The starting design was a 113-residue nanobody set against a CbrC family protein from Eubacteriales. It leaned mainly on its CDR2 loop, with support from CDR1, CDR3 and the framework. In what follows, structures and binding effects alike were computed, and none was measured.

Target: MIEKDDWRLRDDVEYLKNKEINPTDGEEITQYAKHLKKCIFCWEEVQDTPHQWWFIPEDLSCCICEECYNDFKELFNWKELDGYDIEWSQGDVKG

Starting nanobody: DVQLQASGGGSVQAGGSLRLSCVASQNTTPFLSVGWYRQVPGSQRERVALIFLTRIEYAGSVEGRFTISRDNAKNSIYLQMNNLKPEDSAVYYCRAALLEIYWGQGTQVTVSS

Computed backbone of the complex, before any changes:
């Protein structure tokens, strides 16, 4: 459980409440969303690392690492895209 | 400031096809997210199709019948709608995003039995 006084919970992340947050990965960010450099919560740098999800709001204003997404998705009431099935299958990417 | 102009709606019999178009006024940086949404009076606006970065997503009710595409050279977003059903009748809105979200004015699609 995440405490309400978690050091990552600052005023500059409050705008993310009730937003739709879409899954992506480091390869997609580094190639197509180059303005996104670090997780907005913990400042982990974006890396093209296999088997790691990243998350981006609909306006592409920031990115969120997998750990922070899982820690805060309930607190922020984040919604995911419907109908897209991203599977870590035998190839590690939905194919 | 960006303006989106949607067109291509109209009336068609069930089983028919329509192609929606949406032209953006921006001609410099391509949007990283483009999509189509629809709304029936009295209901919430629902996402129909989305291109987000390299990924394409469809609502389950339209998967296999609708195809979203884009042409960055023409600043255009398309929705090809095949095998239309009466329940597809709605106002369709295009949407594009990069740091901000922009909506088109909508185009009416009416599918009759």
């Amino acid at each position: 459980m995440i405490e309400k006084d978690d050091w990552r919970l600052r005023d500059d992340v409050e705008y993310l409440k009730n937003k739709e947050i879409n899954p992506t990965d480091g390869e997609e960010i580094t190639q197509y969303a180059k303005h996104l450099k670090k997780c907005i919560f913990c400042w982990e740098e974006v890396q093209d690392t296999p088997h790691q999800w990243w998350f981006i709001p609909e306006d592409l204003s920031c990115c969120i690492c997998e750990e922070c997404y899982n820690d805060f998705k309930e607190l922020f009431n984040w919604k995911e895209l419907d109908g897209y099935d991203i599977e870590w299958s035998q190839g590690d990417v939905k194919g | 400031d960006v303006q989106l102009q949607a067109s291509g709606g109209g009336s068609v019999q069930a089983g028919g096809s329509l192609r929606l178009s949406c032209v953006a006024s921006q001609n410099t940086t391509p949007f990283l997210s483009v999509g189509w949404y629809r709304q029936v009076p009295g209901s919430q606006r629902e996402r129909v199709a989305l291109i987000f970065l390299t990924r394409i997503e469809y609502a389950g009710s339209v998967e296999g019948r609708f195809t979203i595409s884009r042409d960055n050279a023409k600043n255009s977003i398309y929705l090809q709608m095949n095998n239309l059903k009466p329940e597809d009748s709605a106002v369709y809105y295009c949407r594009a995003a990069l740091l901000e979200i922009y909506w088109g004015q909508g185009t009416q699609v009416t599918v009759s039995s």

Numbering runs sequentially along each chain, without an antibody scheme. The binder's Leu32, Phe52 and Leu53 gathered around target Leu60, while its Thr54 hydrogen-bonded to the helical target residue Glu28. Binder Arg47 formed salt bridges with target Glu20 and Glu58, and binder Arg95 also paired with Glu58. Each trial made substitutions in the binder and was compared with the parent, the best design up to that point.

The first trial put asparagine in place of Phe52, a CDR2 residue that lay against target Asn22, Ile56 and Leu60. Carrying it, the binder was predicted to interact more weakly than the parent. No reliable pose emerged, probably because a small amide could not cover the nonpolar surface beneath the ring.

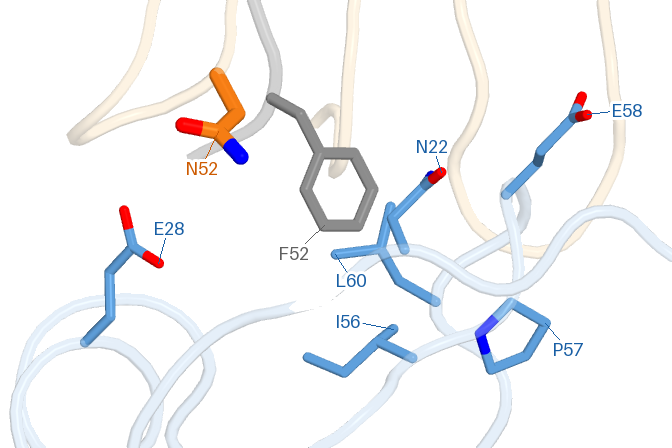
Asparagine in place of Phe52, laid onto the parent's pose near target Asn22, Ile56 and Leu60, with the old side chain gray, the new one orange and target residues blue. In every panel, a dashed line is a polar contact in that particular model; the text follows the consensus of the predictions, so the two can differ.

Next came tryptophan in place of Phe52 with asparagine in place of Thr54, which had hydrogen-bonded to target Glu28 and touched Tyr32. With both made, the binder was expected to bind worse. Its placement was uncertain, and neither substitution could be blamed alone.

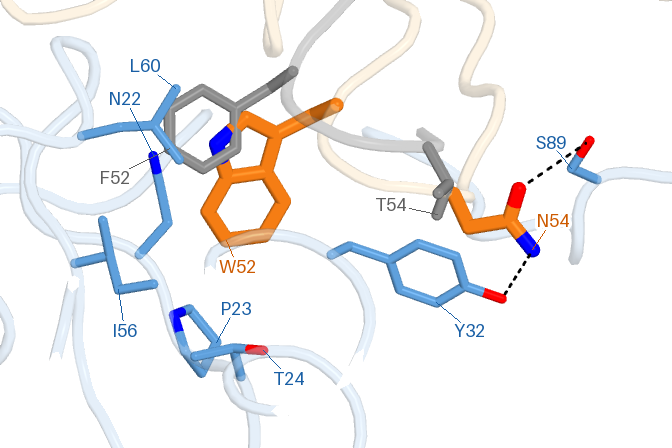
Tryptophan at 52 and asparagine at 54, with target Asn22, Tyr32, Ile56 and Leu60.

Lysine in place of Leu98 altered a CDR3 residue that only grazed target His35 and Asp59. The prediction classed it as affinity-reducing. There was no dependable pose, and such faint original contacts did not explain the loss.

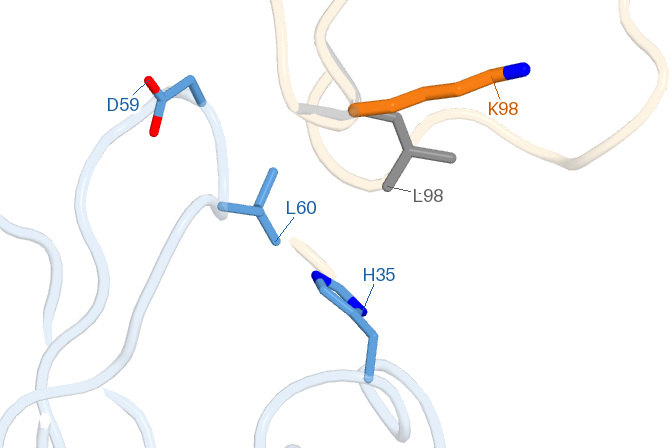
Lysine in place of Leu98, laid onto the parent's pose beside target His35, Asp59 and Leu60.

Valine in place of Leu53 shortened a CDR2 side chain resting on target Glu28 and Leu60. The variant was modelled as neither stronger nor weaker, so the parent stayed. Valine gave up Leu60 but reached Tyr32, apparently an even trade.

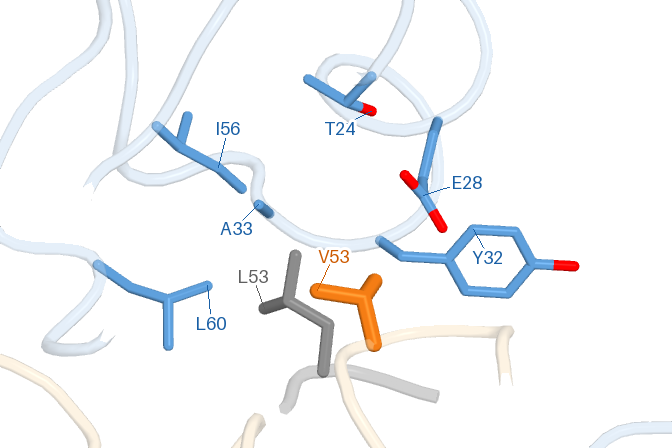
Valine in place of Leu53, with target Glu28, Tyr32 and Leu60.

Asparagine in place of Ser33 lengthened a CDR1 residue that had hardly reached target Glu58 and Leu60. It was predicted to favor complex formation greatly, and the variant became the parent. Asn33 hydrogen-bonded to the backbone of target Glu58, suggesting that the amide spanned a gap serine could not. Elsewhere, binder Ile56 met target Ser89, and binder Glu57 left target Tyr84.

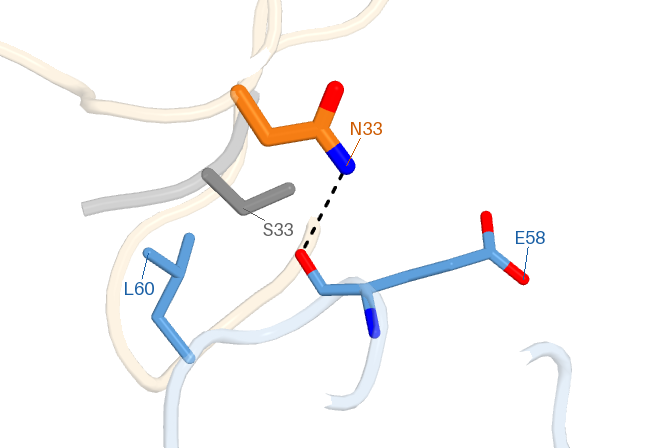
Asparagine in place of Ser33, with target Glu58 and Leu60.

The sixth trial combined tryptophan in place of Phe52 with arginine in place of Glu57. The phenylalanine now also touched target Glu58, and the CDR2 glutamate lay against target Leu81 and Gly83. Given these, the binder was predicted to bind far worse, with no trustworthy pose. Tryptophan had now featured in two losses and may have been too bulky, though it was never tested alone.

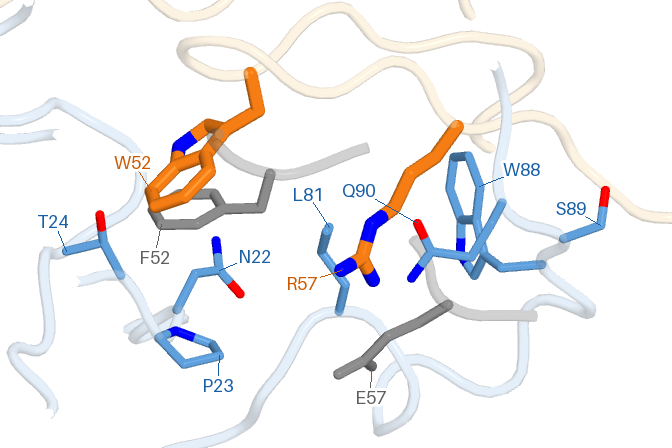
Tryptophan at 52 and arginine at 57, with target Asn22, Leu81 and Trp88.

Glutamine in place of Phe52 was then paired with isoleucine in place of Ala97, a CDR3 residue at the fringe of target Glu58, Asp59 and Leu60. The computed interaction was much weaker than the parent's, and the pose was unresolved. Losing the ring was a plausible cause, as in the first trial, but isoleucine might also have crowded the loop.

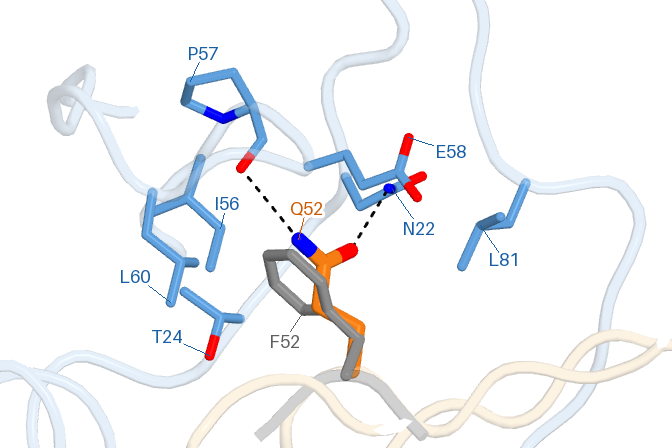
Glutamine in place of Phe52, with target Asn22, Ile56 and Leu60.

Isoleucine in place of Leu32 came with phenylalanine in place of Arg55. The leucine had contacted target Ala33 and Leu60, while the CDR2 arginine had hydrogen-bonded to the backbone of target Pro23 and touched Asp85. This binder was expected to bind far worse and could not be placed reliably. Altered branching at 32 or lost charge and hydrogen bonding at 55 could have been responsible.

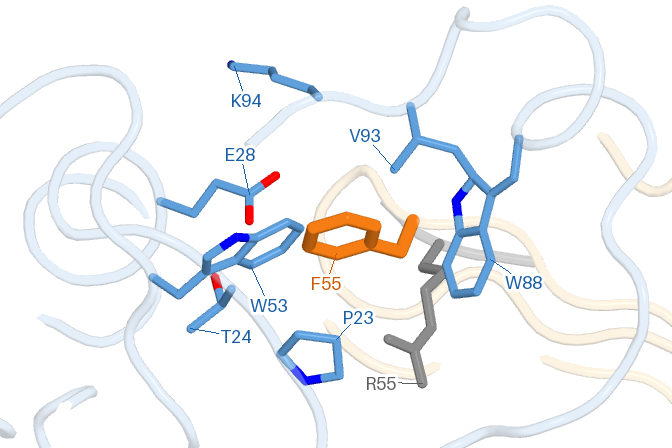
Phenylalanine in place of Arg55, with target Pro23, Thr24 and Glu28.

Arginine in place of Thr54 replaced a residue that held target Glu28 through two hydrogen bonds and nestled against Tyr32 and Trp88. It was classed as affinity-reducing in the prediction. Arg54 kept the backbone hydrogen bond and formed salt bridges with target Asp25, Glu27 and Glu28. However, the other hydrogen bond and both aromatic contacts disappeared, and binder Ile56 left target Ser89. Salt bridges pay a price for displacing water, and these seemingly could not replace threonine's close fit.

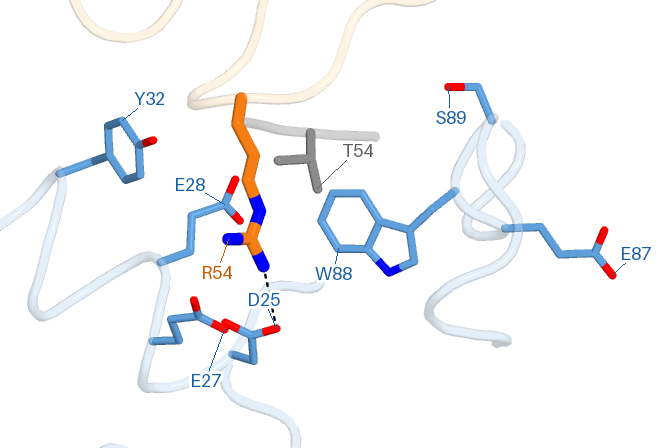
Arginine in place of Thr54, with target Asp25, Glu27, Glu28, Tyr32 and Trp88.

The tenth trial joined tyrosine in place of Leu53, the neighbor of target Glu28 and Leu60, to valine in place of Leu99. That CDR3 leucine had shared a backbone hydrogen bond with target Asp59 and touched Ser61. The variant was modelled as much the weaker binder, without a credible pose. Tyrosine may have overfilled its site, or valine may have disturbed the backbone pairing.

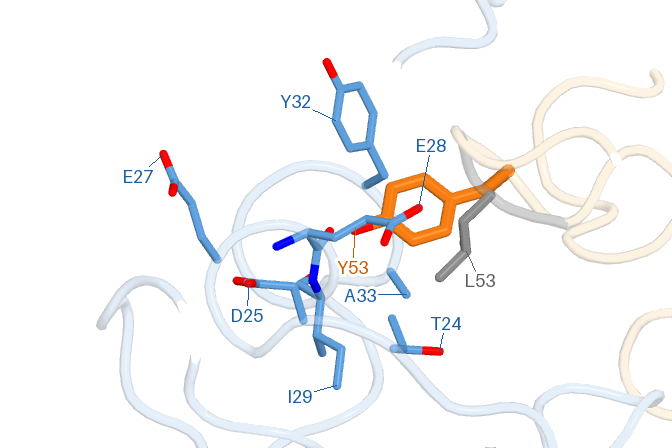
Tyrosine in place of Leu53, laid onto the parent's pose near target Glu28, Ile29 and Tyr32.

Tyrosine in place of Leu53 was tried again, with phenylalanine in place of Leu32. Both leucines had leaned on target Leu60. The pair was predicted to disfavor complex formation strongly. No firm pose was found, perhaps because two rings could not share the space around Leu60.

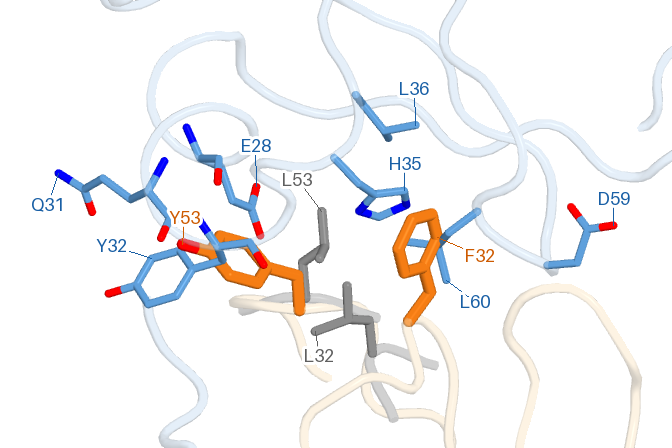
Tyrosine at 53 and phenylalanine at 32, laid onto the parent's pose near target Glu28, Tyr32 and Leu60.

Isoleucine in place of Leu53 came with arginine in place of Glu57, changing the residues against target Glu28 and Leu60 and against Leu81 and Gly83, respectively. Given both, the binder was predicted to bind better, and it became the parent. Ile53 kept leucine's contacts and added target Tyr32, while Arg57 lay along target Leu81 and Tyr84. Binder Arg47 gained a salt bridge to target Glu58, and binder Arg55 traded its bond to target Pro23 for salt bridges with Asp25 and Glu28. Fuller packing and a charge better suited to this acidic target may both have helped, but their shares could not be separated.

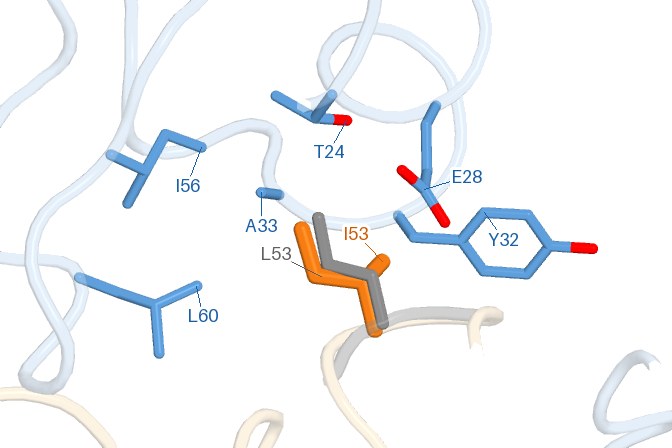
Isoleucine in place of Leu53, with target Glu28, Tyr32 and Leu60.

Tryptophan in place of Tyr58 enlarged a CDR2 residue that skimmed target Ile86 and Glu87. The predicted interaction roughly matched the parent's, and the substitution was set aside. Trp58 touched target Tyr84, evidently to little benefit.

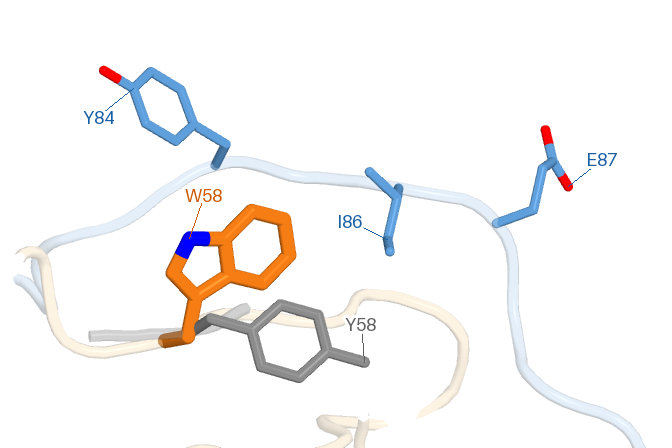
Tryptophan in place of Tyr58, with target Tyr84, Ile86 and Glu87.

Asparagine in place of Leu98 revisited the residue brushing target His35, Asp59 and Leu60. With it, the binder was expected to bind far worse. Those light contacts persisted and binder Asn72 even reached target Gly95, so the contacts offered no explanation. Since lysine had also fared poorly, leucine's nonpolar bulk may have supported the CDR3 loop itself.

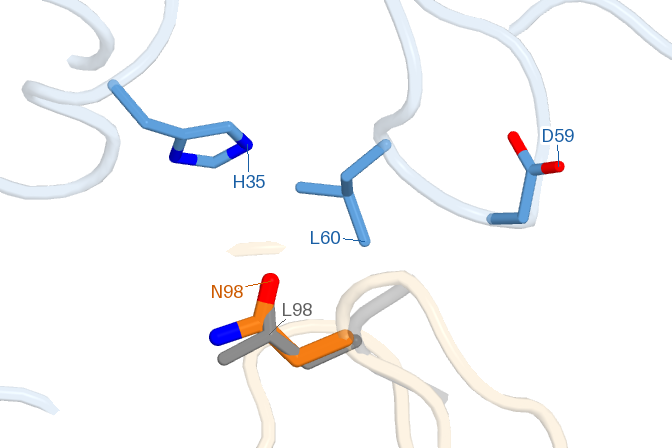
Asparagine in place of Leu98, with target His35, Asp59 and Leu60.

Threonine in place of Ile56 changed a CDR2 residue then only loosely near target Asp85, Ile86 and Ser89. It was computed to be affinity-neutral and was not kept. Thr56 merely brushed target Trp88 and Ser89, consistent with a peripheral position.

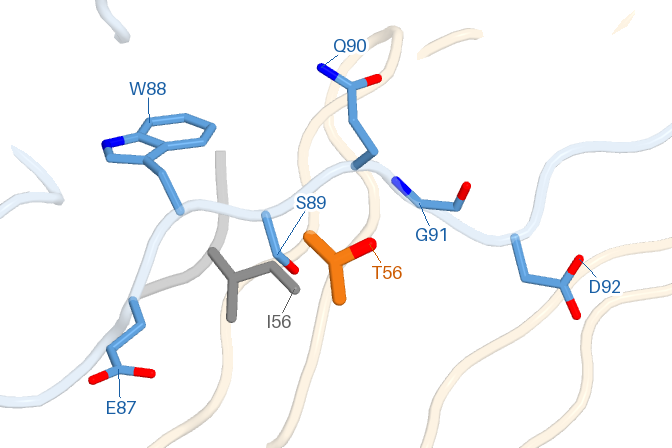
Threonine in place of Ile56, with target Trp88 and Ser89.

Glutamine in place of Leu50 made a polar residue of a CDR2 side chain that had scarcely met target Leu81. The variant was modelled as the stronger binder and became the parent. Gln50 hydrogen-bonded to Asn22 on a target strand, although binder Arg47 lost its salt bridge to target Glu58. Amides can both donate and accept hydrogen bonds, which probably suited this spot better than an underused leucine.

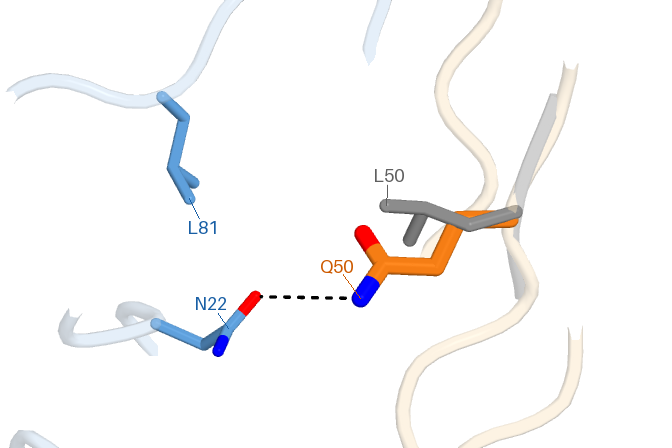
Glutamine in place of Leu50, with target Asn22 and Leu81.

Threonine in place of Ile56 was retried in this parent, where the isoleucine rested on target Ser89. It was predicted to leave complex formation essentially unaffected, and isoleucine stayed. Thr56 made a backbone hydrogen bond with target Ile86, which apparently did no more than offset the lost packing.

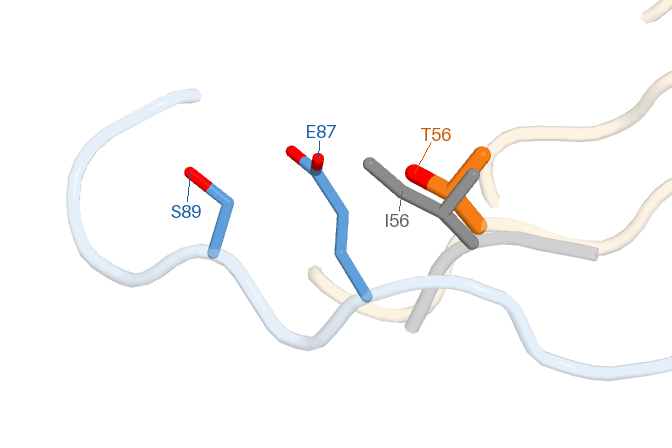
Threonine in place of Ile56, with target Glu87 and Ser89.

Leucine in place of Phe52 was combined with aspartate in place of Ile53. Between them, the old residues had covered target Asn22, Glu28, Tyr32, Ile56 and Leu60. Given both, the binder was expected to bind far worse, and its pose was unreliable. The pair removed nonpolar surface and would have set a negative charge beside Glu28, either of which could have hurt.

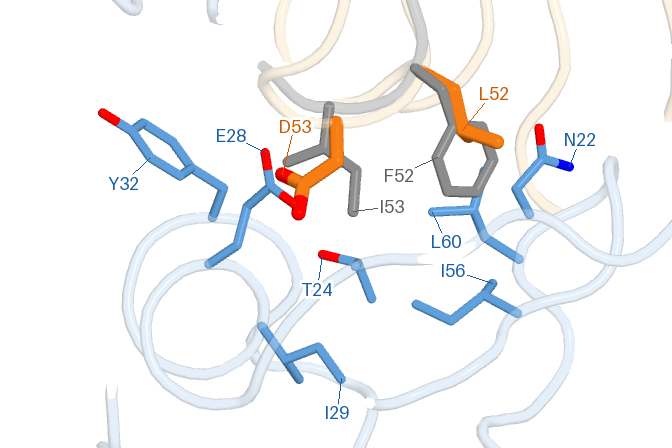
Leucine at 52 and aspartate at 53, laid onto the parent's pose near target Glu28, Ile56 and Leu60.

Phenylalanine in place of Leu32, which touched target Ala33 and Leu60, came with isoleucine in place of Thr54, the hydrogen-bonding partner of target Glu28. The computed interaction was far weaker than the parent's, with no secure pose. Isoleucine lacks threonine's hydroxyl and the ring may have been too large, but neither effect was isolated.

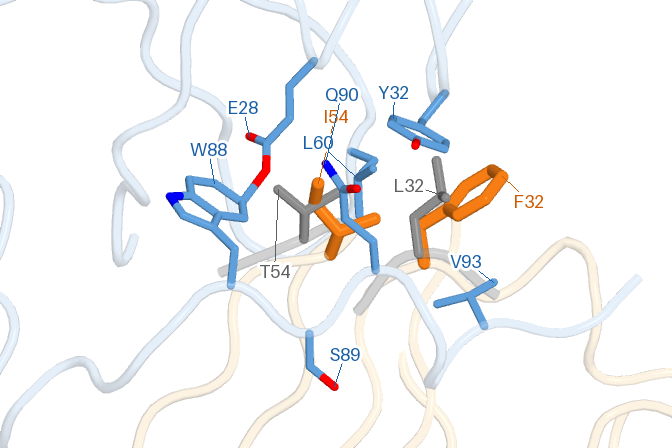
Isoleucine at 54 and phenylalanine at 32, with target Glu28, Tyr32, Leu60 and Trp88.

The best design overall came from the sixteenth trial and carried Asn33, Gln50, Ile53 and Arg57. It was predicted to bind far better than the starting nanobody, through a confidently modelled interface.

Final nanobody: DVQLQASGGGSVQAGGSLRLSCVASQNTTPFLNVGWYRQVPGSQRERVAQIFITRIRYAGSVEGRFTISRDNAKNSIYLQMNNLKPEDSAVYYCRAALLEIYWGQGTQVTVSS

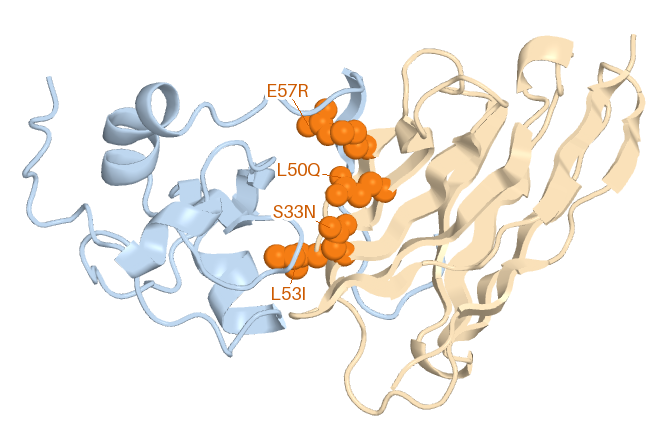
The final complex, with the target pale blue, the binder pale orange and side chains that differ from the start as orange spheres.

For this target, the predictions favored a closely fitted nonpolar cluster around its Leu60, made of binder Leu32, Phe52 and a medium aliphatic side chain at 53, with isoleucine in the best design. They favored amides at binder positions 33 and 50, reaching the target's Glu58 backbone and Asn22, and threonine at 54, bonded to target Glu28 beside Tyr32 and Trp88. Around these, binder Arg47, Arg55 and Arg95 paired with target Glu20, Glu28 and Glu58, respectively. Binder Arg57 hydrogen-bonded to the backbone of target Asp82 and Gly83, and the backbones of binder Tyr58 and Leu99 paired with target Tyr84 and Asp59. Binder positions 56 and 58 tolerated the substitutions tried.

The predictions argued against replacing binder Phe52, putting polar side chains at 98, or giving up Thr54 for the sake of extra salt bridges. Aromatic rings at 32 or 53 and aspartate at 53 also looked best avoided, though that evidence came only from paired substitutions.